# Nanobody design review: a bacterial SET domain-containing protein

Target sequence: MTDDNHRPKVTKKRSSAGLGLFAIEDIKKGQLIIEYTGERISDDEANERGGKYLFIVTDKIVIDGKSRENTARYINHACKPNAEAEHNEENDCIYIRASKNIKAGEEITYHYGKDYFTLMIKPEGCKCNSCLAKVA

Starting nanobody: QVQLQESGGGLVQAGGSLRLSCAASGSIFSLMFAGWYRQAPGKQREFVAISGGDRTEYAGSVKGRFTISRDNAKNTVYLQMNSLEPEDTAVYYCNVSWHITEYWGQGTQVTVSA

A model of the two together, with the target as the first chain:
């Protein structure tokens, strides 16, 4: 049974891919973990501003997640993730939700998207645990 | 919602060329990856080419023959297909995406005859 008002405790720690976000306590499949937060700006303003933490919500709404208060910006990519980013269409928020059970101490990850992977991650070599295990 | 309009498909003989175009609605296009996928009958949809920022990537089977380009002022992505082979016969789909947000075109048929 999940309660979106109960958010699990998480912490930043170093991972194989740099700074990452880790569970402090067990997280159940389907549980809401954290929101991707930041200033909500128009598509035109996002184009003018740029930035590496822009999160496109709709064709007209972009979240600028550059603030360090946006803890979700530390969540790393994994090819076999344990969470998913989701768009809640009722409030146009971006939530990170567990897609399977996550044990305390485990890194929280989601898949950044196949095109992002192909263009931005794969050329540099993916550093997620499943990809590193393949080369080990 | 971003809507995608593909054009430029058709029938061409092996060794020939076609240029596909995909026009996107809305101004968000310049922030997104734009690219092409294809699906032959009875096969899974497969990656062809992708463009984003100053980067491009191609499937190995088309590298050197296909060129992706984009015009952000016109919200349009192009696929120039040269030295076409019968194995390139497929429905070609335009795709724009950013993380979990993606949009697909309806597809345009490309048929390469021997």
């Amino acid at each position: 049974m999940t309660d979106d008002n109960h958010r699990p405790k998480v912490t930043k720690k170093r991972s194989s891919a740099g700074l990452g976000l880790f569970a402090i306590e067990d997280i159940k499949k389907g549980q809401l973990i954290i929101e991707y937060t930041g200033e909500r700006i128009s598509d035109d303003e996002a184009n003018e501003r740029g930035g590496k933490y822009l999160f496109i919500v709709t064709d007209k709404i972009v979240i600028d997640g550059k603030s360090r208060e946006n803890t979700a910006r530390y969540i790393n990519h994994a090819c076999k993730p344990n969470a998913e980013a989701e768009h809640n269409e009722e409030n146009d928020c971006i939530y990170i939700r567990a897609s399977k059970n996550i044990k305390a101490g485990e890194e929280i990850t989601y898949h950044y998207g196949k095109d992002y992977f192909t263009l931005m991650i794969k050329p540099e070599g993916c550093k997620c645990n499943s990809c590193l295990a393949k080369v080990a | 919602q971003v809507q995608l309009q593909e054009s430029g498909g058709g029938l061409v003989q092996a060794g020939g060329s076609l240029r596909l175009s995909c026009a996107a609605s809305g101004s968000i296009f310049s922030l997104m990856f734009a690219g092409w996928y294809r699906q032959a009958p009875g096969k899974q949809r497969e990656f062809v080419a992708i463009s984003g920022g100053d980067r491009t990537e191609y499937a190995g089977s088309v590298k050197g023959r296909f060129t992706i380009s984009r015009d952000n002022a016109k919200n349009t992505v192009y696929l120039q297909m040269n030295s076409l082979e019968p194995e390139d016969t497929a429905v070609y789909y335009c795709n724009v995406s950013w993380h979990i947000t993606e949009y697909w075109g309806q597809g345009t048929q490309v048929t390469v005859s021997a």

The site on this bacterial SET domain-containing protein had two flanks. On one, CDR1 met target Asp43, Asp44, Ala46 and Asn47 in a helix, along with nearby Ile56 and Asp59. On the other, binder Phe33, CDR2 and several framework residues covered a helical stretch from target Lys114 to Met120. CDR3 bridged them, contacting the target's Leu54 to Ile56 strand, Tyr112 and Asp115.

Structures and mutation effects alike were computed, and none was measured by experiment. Numbering is sequential along each chain and follows no antibody scheme. All mutations were in the binder, and each mutant was compared with the template, the best design up to that point.

## CDR1 and the neighbouring CDR2

The pair p.Ser30Thr and p.Leu31Gln was predicted to be neutral, so the template stayed as it was. Thr30 kept the hydrogen bond to target Asn47 and added one through its backbone. Gln31 exchanged leucine's packing against target Ala46, Asn47 and Ile56 for contact with Gly50 and Leu54 and a hydrogen bond to the Gly51 backbone. Gains and losses may have cancelled.

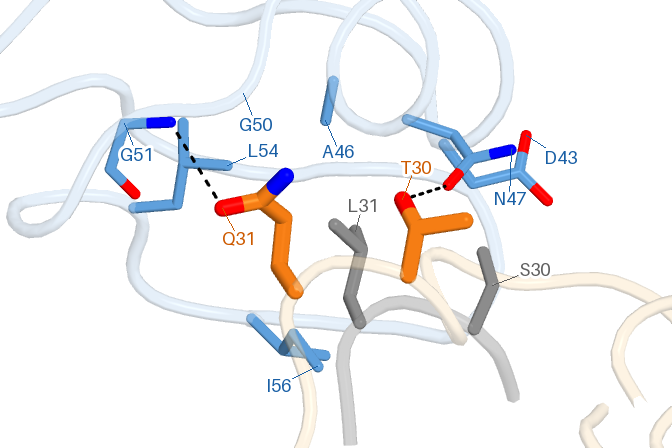
Mutations p.Ser30Thr and p.Leu31Gln near target Asn47, Gly51 and Leu54, with old side chains in gray, new ones in orange and target residues in blue. Here and below, any dashes link polar atoms that lie close in one sampled model; a bond that most other predictions lack is treated as absent in the text.

With p.Gly52Phe in CDR2, the modelled interface improved. Glycine had only grazed target Leu119, whereas the new ring rested against target Met120. Covering that nonpolar side chain probably outweighed losses elsewhere, including the hydrogen bond from binder Trp98 to the target Leu54 backbone. This mutant became the template.

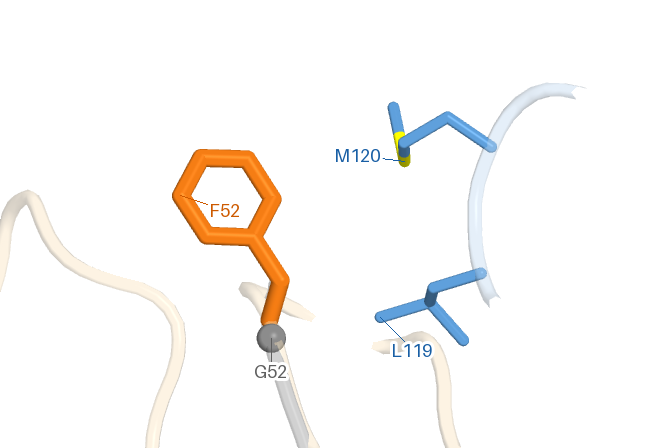
Mutation p.Gly52Phe beside target Leu119 and Met120.

Combining p.Ile28Val, p.Leu31His and p.Phe33Ser was predicted to be strongly deleterious. The nanobody could not be placed reliably, leaving its new contacts unknown. Ile28 and Leu31 had packed around the target's Asp43 helix, and Phe33 against target Asp115, Tyr116, Leu119 and Met120, so the mutations may have weakened both flanks at once.

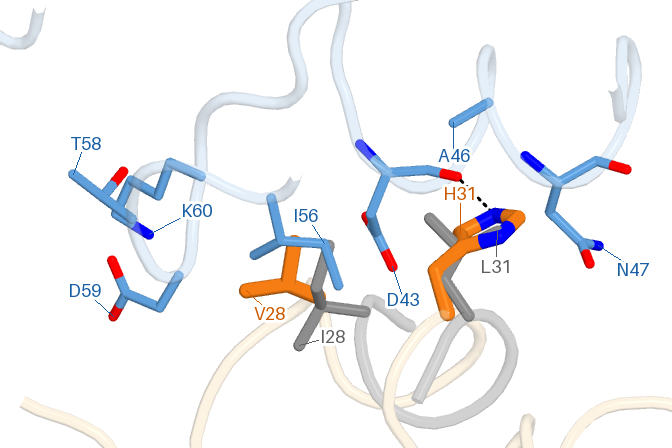
Mutations p.Ile28Val and p.Leu31His with target Asp43, Ala46, Asn47 and Ile56.

The mutant carrying p.Ser27Glu, p.Leu31Phe and p.Tyr103Lys made the modelled interface deteriorate. Ser27 had hydrogen-bonded to target Asp43 and Asp44; glutamate bonded to Asn47 but brought a negative charge close to Asp43. Phe31 reached target Leu54 and Ile56, while binder Phe29 took over the contacts of Ile28. Lys103, in CDR3, lost tyrosine's faint contact with target Asp59. Charge repulsion was plausible but was not isolated.

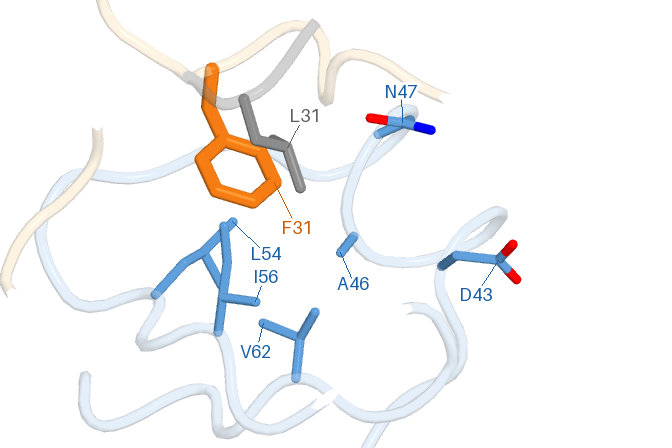
Mutation p.Leu31Phe among target Ala46, Leu54 and Ile56.

On its own, p.Leu31Phe was also predicted to be deleterious. Leucine had touched target Ala46 and Asn47, and the ring touched Ala46, Leu54 and Ile56. However, binder Gln1 lost its hydrogen bond to target Asp59, Ser27 its bond to target Asp44, and Ile28 its packing against target Asp43. In this template, the larger side chain apparently fitted at its neighbours' expense.

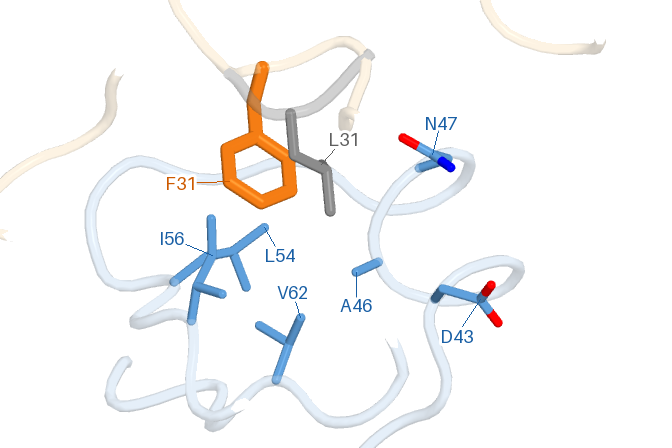
Mutation p.Leu31Phe with target Ala46, Asn47, Leu54 and Ile56.

After p.Ile28Asp, p.Leu31Gly and p.Ser51Ala, the modelled interface deteriorated sharply, and no dependable binding arrangement emerged. Aspartate put a negative charge where Ile28 had lain against target Asp43, Ile56 and Asp59, and glycine removed the side chain covering target Ala46. Either seemed a likelier cause than the loss of Ser51, which had only brushed target Leu119.

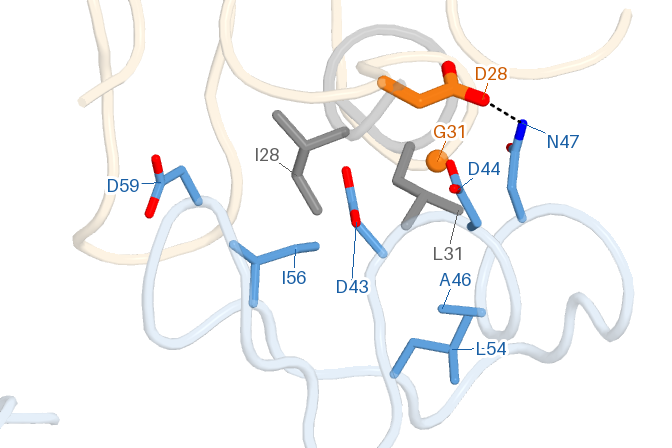
Mutations p.Ile28Asp and p.Leu31Gly near target Asp43, Ala46, Ile56 and Asp59.

## Around target Asp115 and Asp43

The CDR3 mutation p.Ser97Ile was predicted to be highly deleterious. Serine had hydrogen-bonded to target Asp115, which isoleucine's branched, nonpolar side chain cannot do. The mutant's placement was too uncertain to interpret, so the lost bond and possible crowding remained inferences.

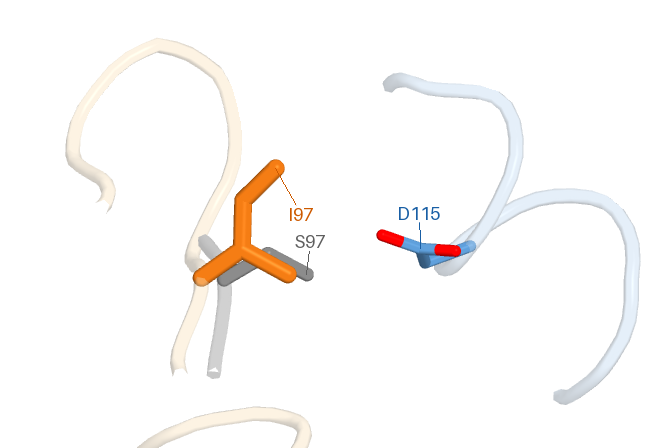
Mutation p.Ser97Ile opposite target Asp115.

Together, p.Ile28Tyr and p.Phe52Trp caused a large deterioration of the modelled interface. Tyr28 kept isoleucine's partners, added target Val62 and hydrogen-bonded to the backbone of target Thr58 and Asp59. Trp52 touched target Leu119 as well as Met120. Meanwhile, binder Ser27 lost its bond to target Asp44, and His99 left target Tyr112 for the Leu54 backbone. These shifts may have cost more than the larger rings gained.

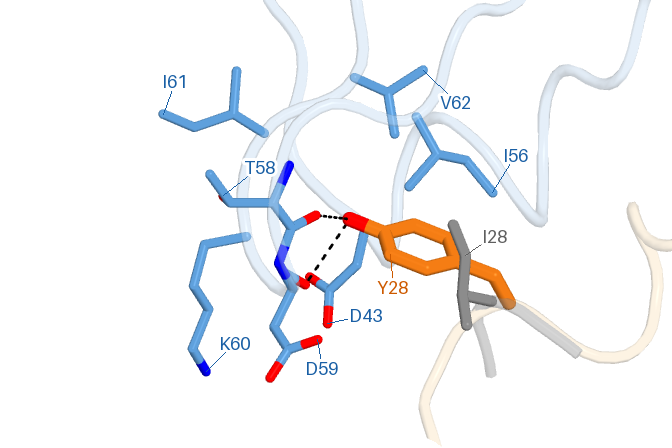
Mutation p.Ile28Tyr with target Asp43, Thr58, Asp59 and Val62.

For p.Ser97Met, the prediction was strongly deleterious. Methionine lay against target Gly113 and Asp115 but could not replace serine's hydrogen bond to the carboxylate. Branched and flexible nonpolar replacements had thus both fared badly, suggesting that this position suited a small hydrogen-bond donor.

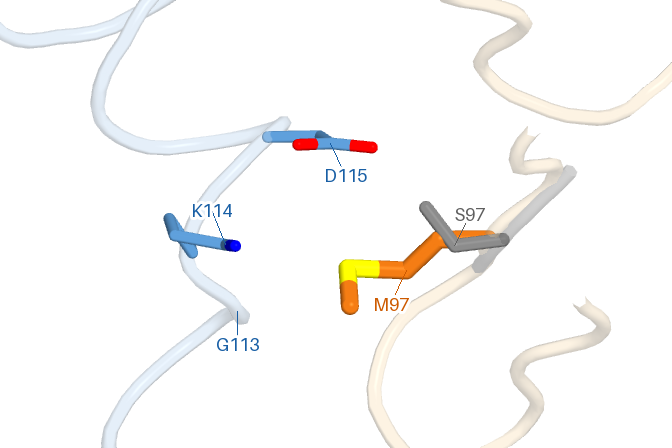
Mutation p.Ser97Met beside target Gly113, Lys114 and Asp115.

When p.Ile28Tyr was combined with p.Ile50Leu and p.Tyr103Phe, the modelled interface deteriorated markedly. Tyr28 again bonded to the backbone of target Thr58 and Asp59. Leu50 added target Thr118 to isoleucine's contacts, and Phe103 had no stable partner. As in the earlier Tyr28 mutant, binder Ser27 lost its bond to target Asp44 and His99 lost target Tyr112, which cast suspicion on the shared tyrosine without proving it responsible.

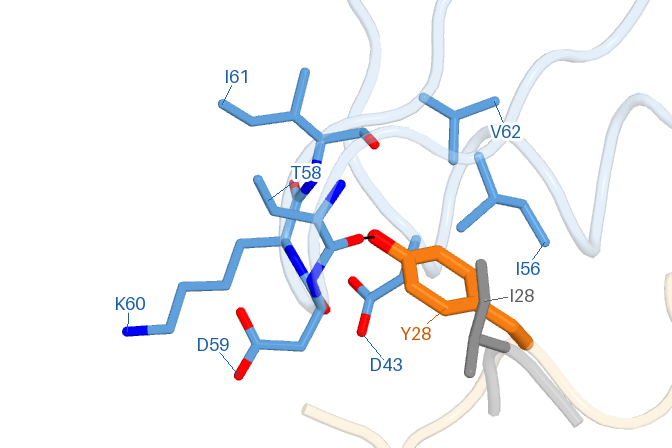
Mutation p.Ile28Tyr near target Ile56, Thr58 and Asp59.

The set p.Ser27Tyr, p.Arg55Val and p.Glu57Asp was predicted to be severely deleterious and gave no trustworthy complex. A bulky ring replaced the serine that had bonded to target Asp43 and Asp44. In CDR2, valine was probably too short to cover target Leu119 and Met120 as Arg55 had, while Glu57 had been only marginally engaged. Their separate effects could not be resolved.

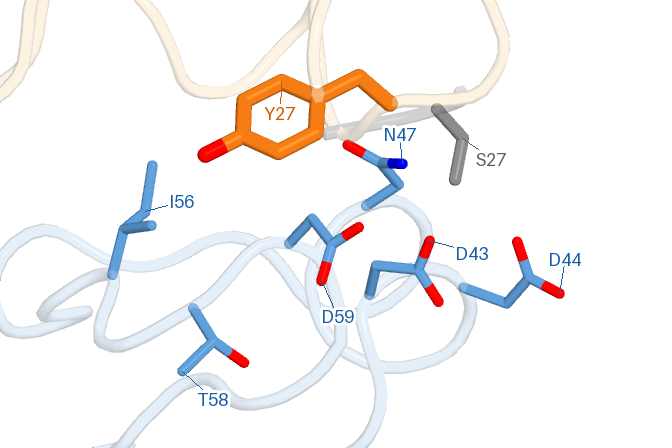
Mutation p.Ser27Tyr facing target Asp43, Asp44 and Asn47.

## The target's tyrosines and the Ile56 patch

With p.Ile28Leu and p.His99Phe, the modelled interface improved, and both were carried forward. Leu28 retained isoleucine's contacts with target Asp43, Ile56 and Asp59, and binder Met32 gained contact with target Ile56. His99 had touched target Phe55 and Tyr112 and bonded to the latter's backbone; Phe99 instead sat among target Tyr110, Tyr112 and Tyr116. A nonpolar ring may have suited this aromatic cluster better, although neither mutation was tested alone.

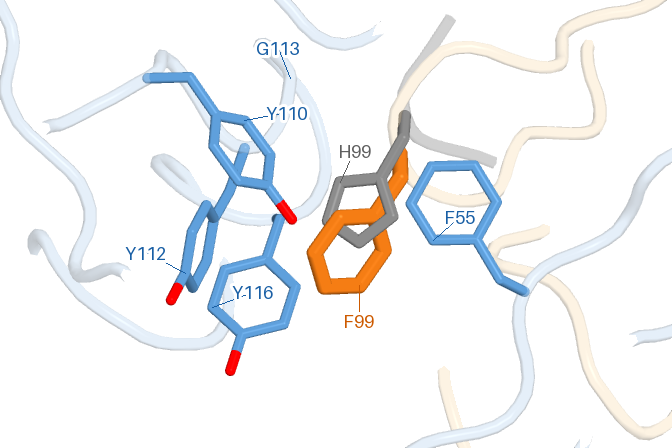
Mutation p.His99Phe with target Phe55, Tyr110, Tyr112 and Tyr116.

Adding a hydroxyl through p.Phe33Tyr was predicted to be deleterious. The ring kept target Asp115, Tyr116 and Leu119 but lost Met120, which binder Phe52 contacted instead, and Phe99 lost target Tyr110. The polar tip was perhaps poorly accommodated on this largely nonpolar surface.

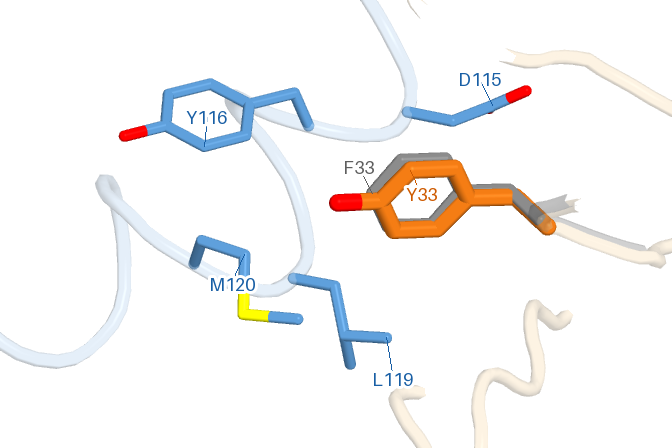
Mutation p.Phe33Tyr beside target Asp115, Tyr116, Leu119 and Met120.

The combination of p.Ser30Gly, p.Leu31Phe and p.Asp54Gly was predicted to be beneficial and became the template. Gly30 bonded to target Asn47 through its backbone, replacing serine's bond. Phe31 kept leucine's contacts with target Ala46, Asn47 and Leu54 and extended to Ile56 and Val62, while binder Trp98 gained target Lys52. Binder position 54 had no persistent contact before or after. Since Phe31 alone had been unfavorable earlier, glycine's flexibility or the intervening Leu28 and Phe99 may have helped the ring fit.

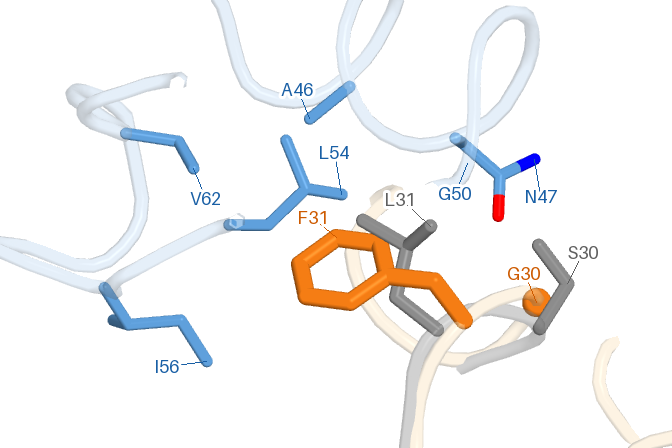
Mutations p.Ser30Gly and p.Leu31Phe with target Asn47, Leu54, Ile56 and Val62.

Introducing p.Phe29Glu and p.Phe99Met made the modelled interface deteriorate greatly, with no reliable placement of the nanobody. Methionine removed the ring that had rested against target Tyr112 and Tyr116. Phe29 had scarcely reached target Asn47, but it may have supported the shape of CDR1, and glutamate added negative charge to a loop facing acidic residues.

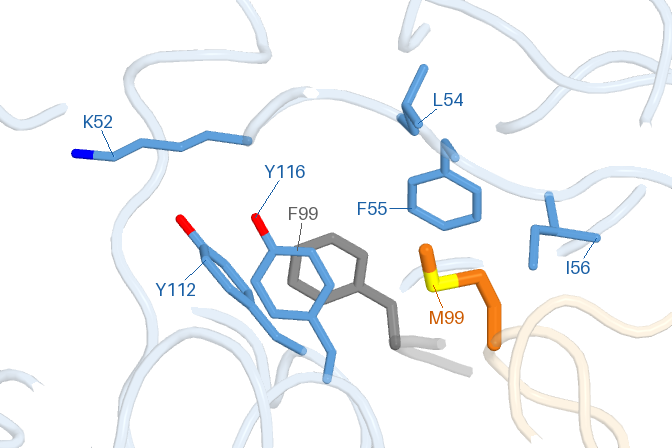
Mutation p.Phe99Met near target Phe55, Tyr112 and Tyr116.

The single mutation p.Phe99Gly was predicted to be deleterious. Packing against target Tyr112 and Tyr116 gave way to glancing contact with Tyr112 and Gly113, and binder Phe31 lost target Val62. This supported a contribution from the ring at position 99.

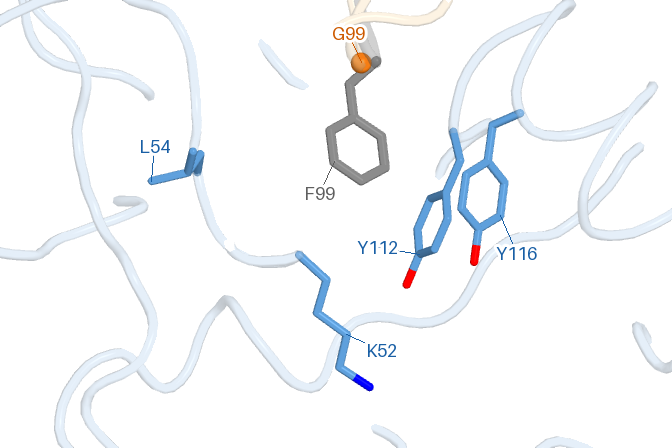
Mutation p.Phe99Gly with target Leu54, Tyr112 and Tyr116.

## CDR2 against the Asp115 helix

Under p.Ile50Arg, the modelled interface deteriorated steeply. Isoleucine had packed against target Asp115 and Leu119; arginine kept Leu119 and formed a salt bridge with Asp115, so the local contacts did not explain the result. Across the site, binder Gln1 lost its bond to target Asp59 and Ser27 shifted from target Asp44 to Asp43, suggesting that the long side chain had displaced the nanobody.

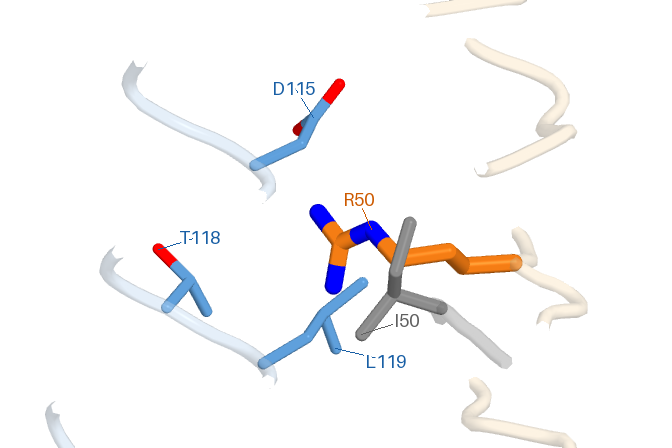
Mutation p.Ile50Arg beside target Asp115, Thr118 and Leu119.

## The whole interface

The best design carried p.Ile28Leu, p.Ser30Gly, p.Leu31Phe, p.Gly52Phe, p.Asp54Gly and p.His99Phe. Its interface was modelled with confidence and was greatly improved over that of the starting nanobody.

Final nanobody: QVQLQESGGGLVQAGGSLRLSCAASGSLFGFMFAGWYRQAPGKQREFVAISFGGRTEYAGSVKGRFTISRDNAKNTVYLQMNSLEPEDTAVYYCNVSWFITEYWGQGTQVTVSA

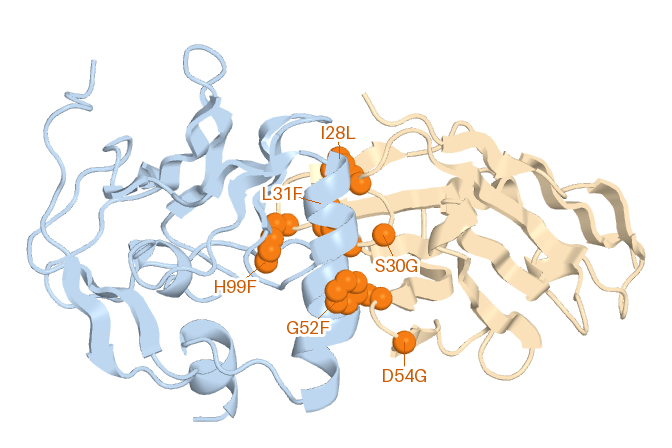
The final complex, with the target in pale blue, the binder in pale orange and side chains that differ from the start as orange spheres.

On the flank around target Asp43, the predictions favored a small hydrogen-bond donor at binder position 27 and a medium-sized aliphatic residue, leucine or isoleucine, at 28. Phe31 covered the nonpolar patch around target Ile56, but featured in an improvement only alongside Gly30 and Gly54, in a template already holding Leu28 and Phe99.

Toward the other flank, they favored phenylalanine at binder position 99 against the target's tyrosines, serine at 97 for target Asp115, and Phe33 and Ile50 over the helix bearing target Leu119. Phe52 was beneficial when introduced, although its contact with target Met120 was not a steady feature of the final model. Binder Trp98 on the target strand, Tyr37 at target Asp115 and Glu102 paired with target Lys114 also formed part of the interface but were never varied.

The predictions argued against nonpolar bulk at 97, arginine at 50, tyrosine at 33 and removal of the ring at 99. Less directly, from combined mutations, they disfavored acidic residues or tyrosine at 27 and 28. Overall, they favored added packing that left the rest of the interface largely in place: a new hydrogen bond or salt bridge was often not enough when contacts elsewhere were lost.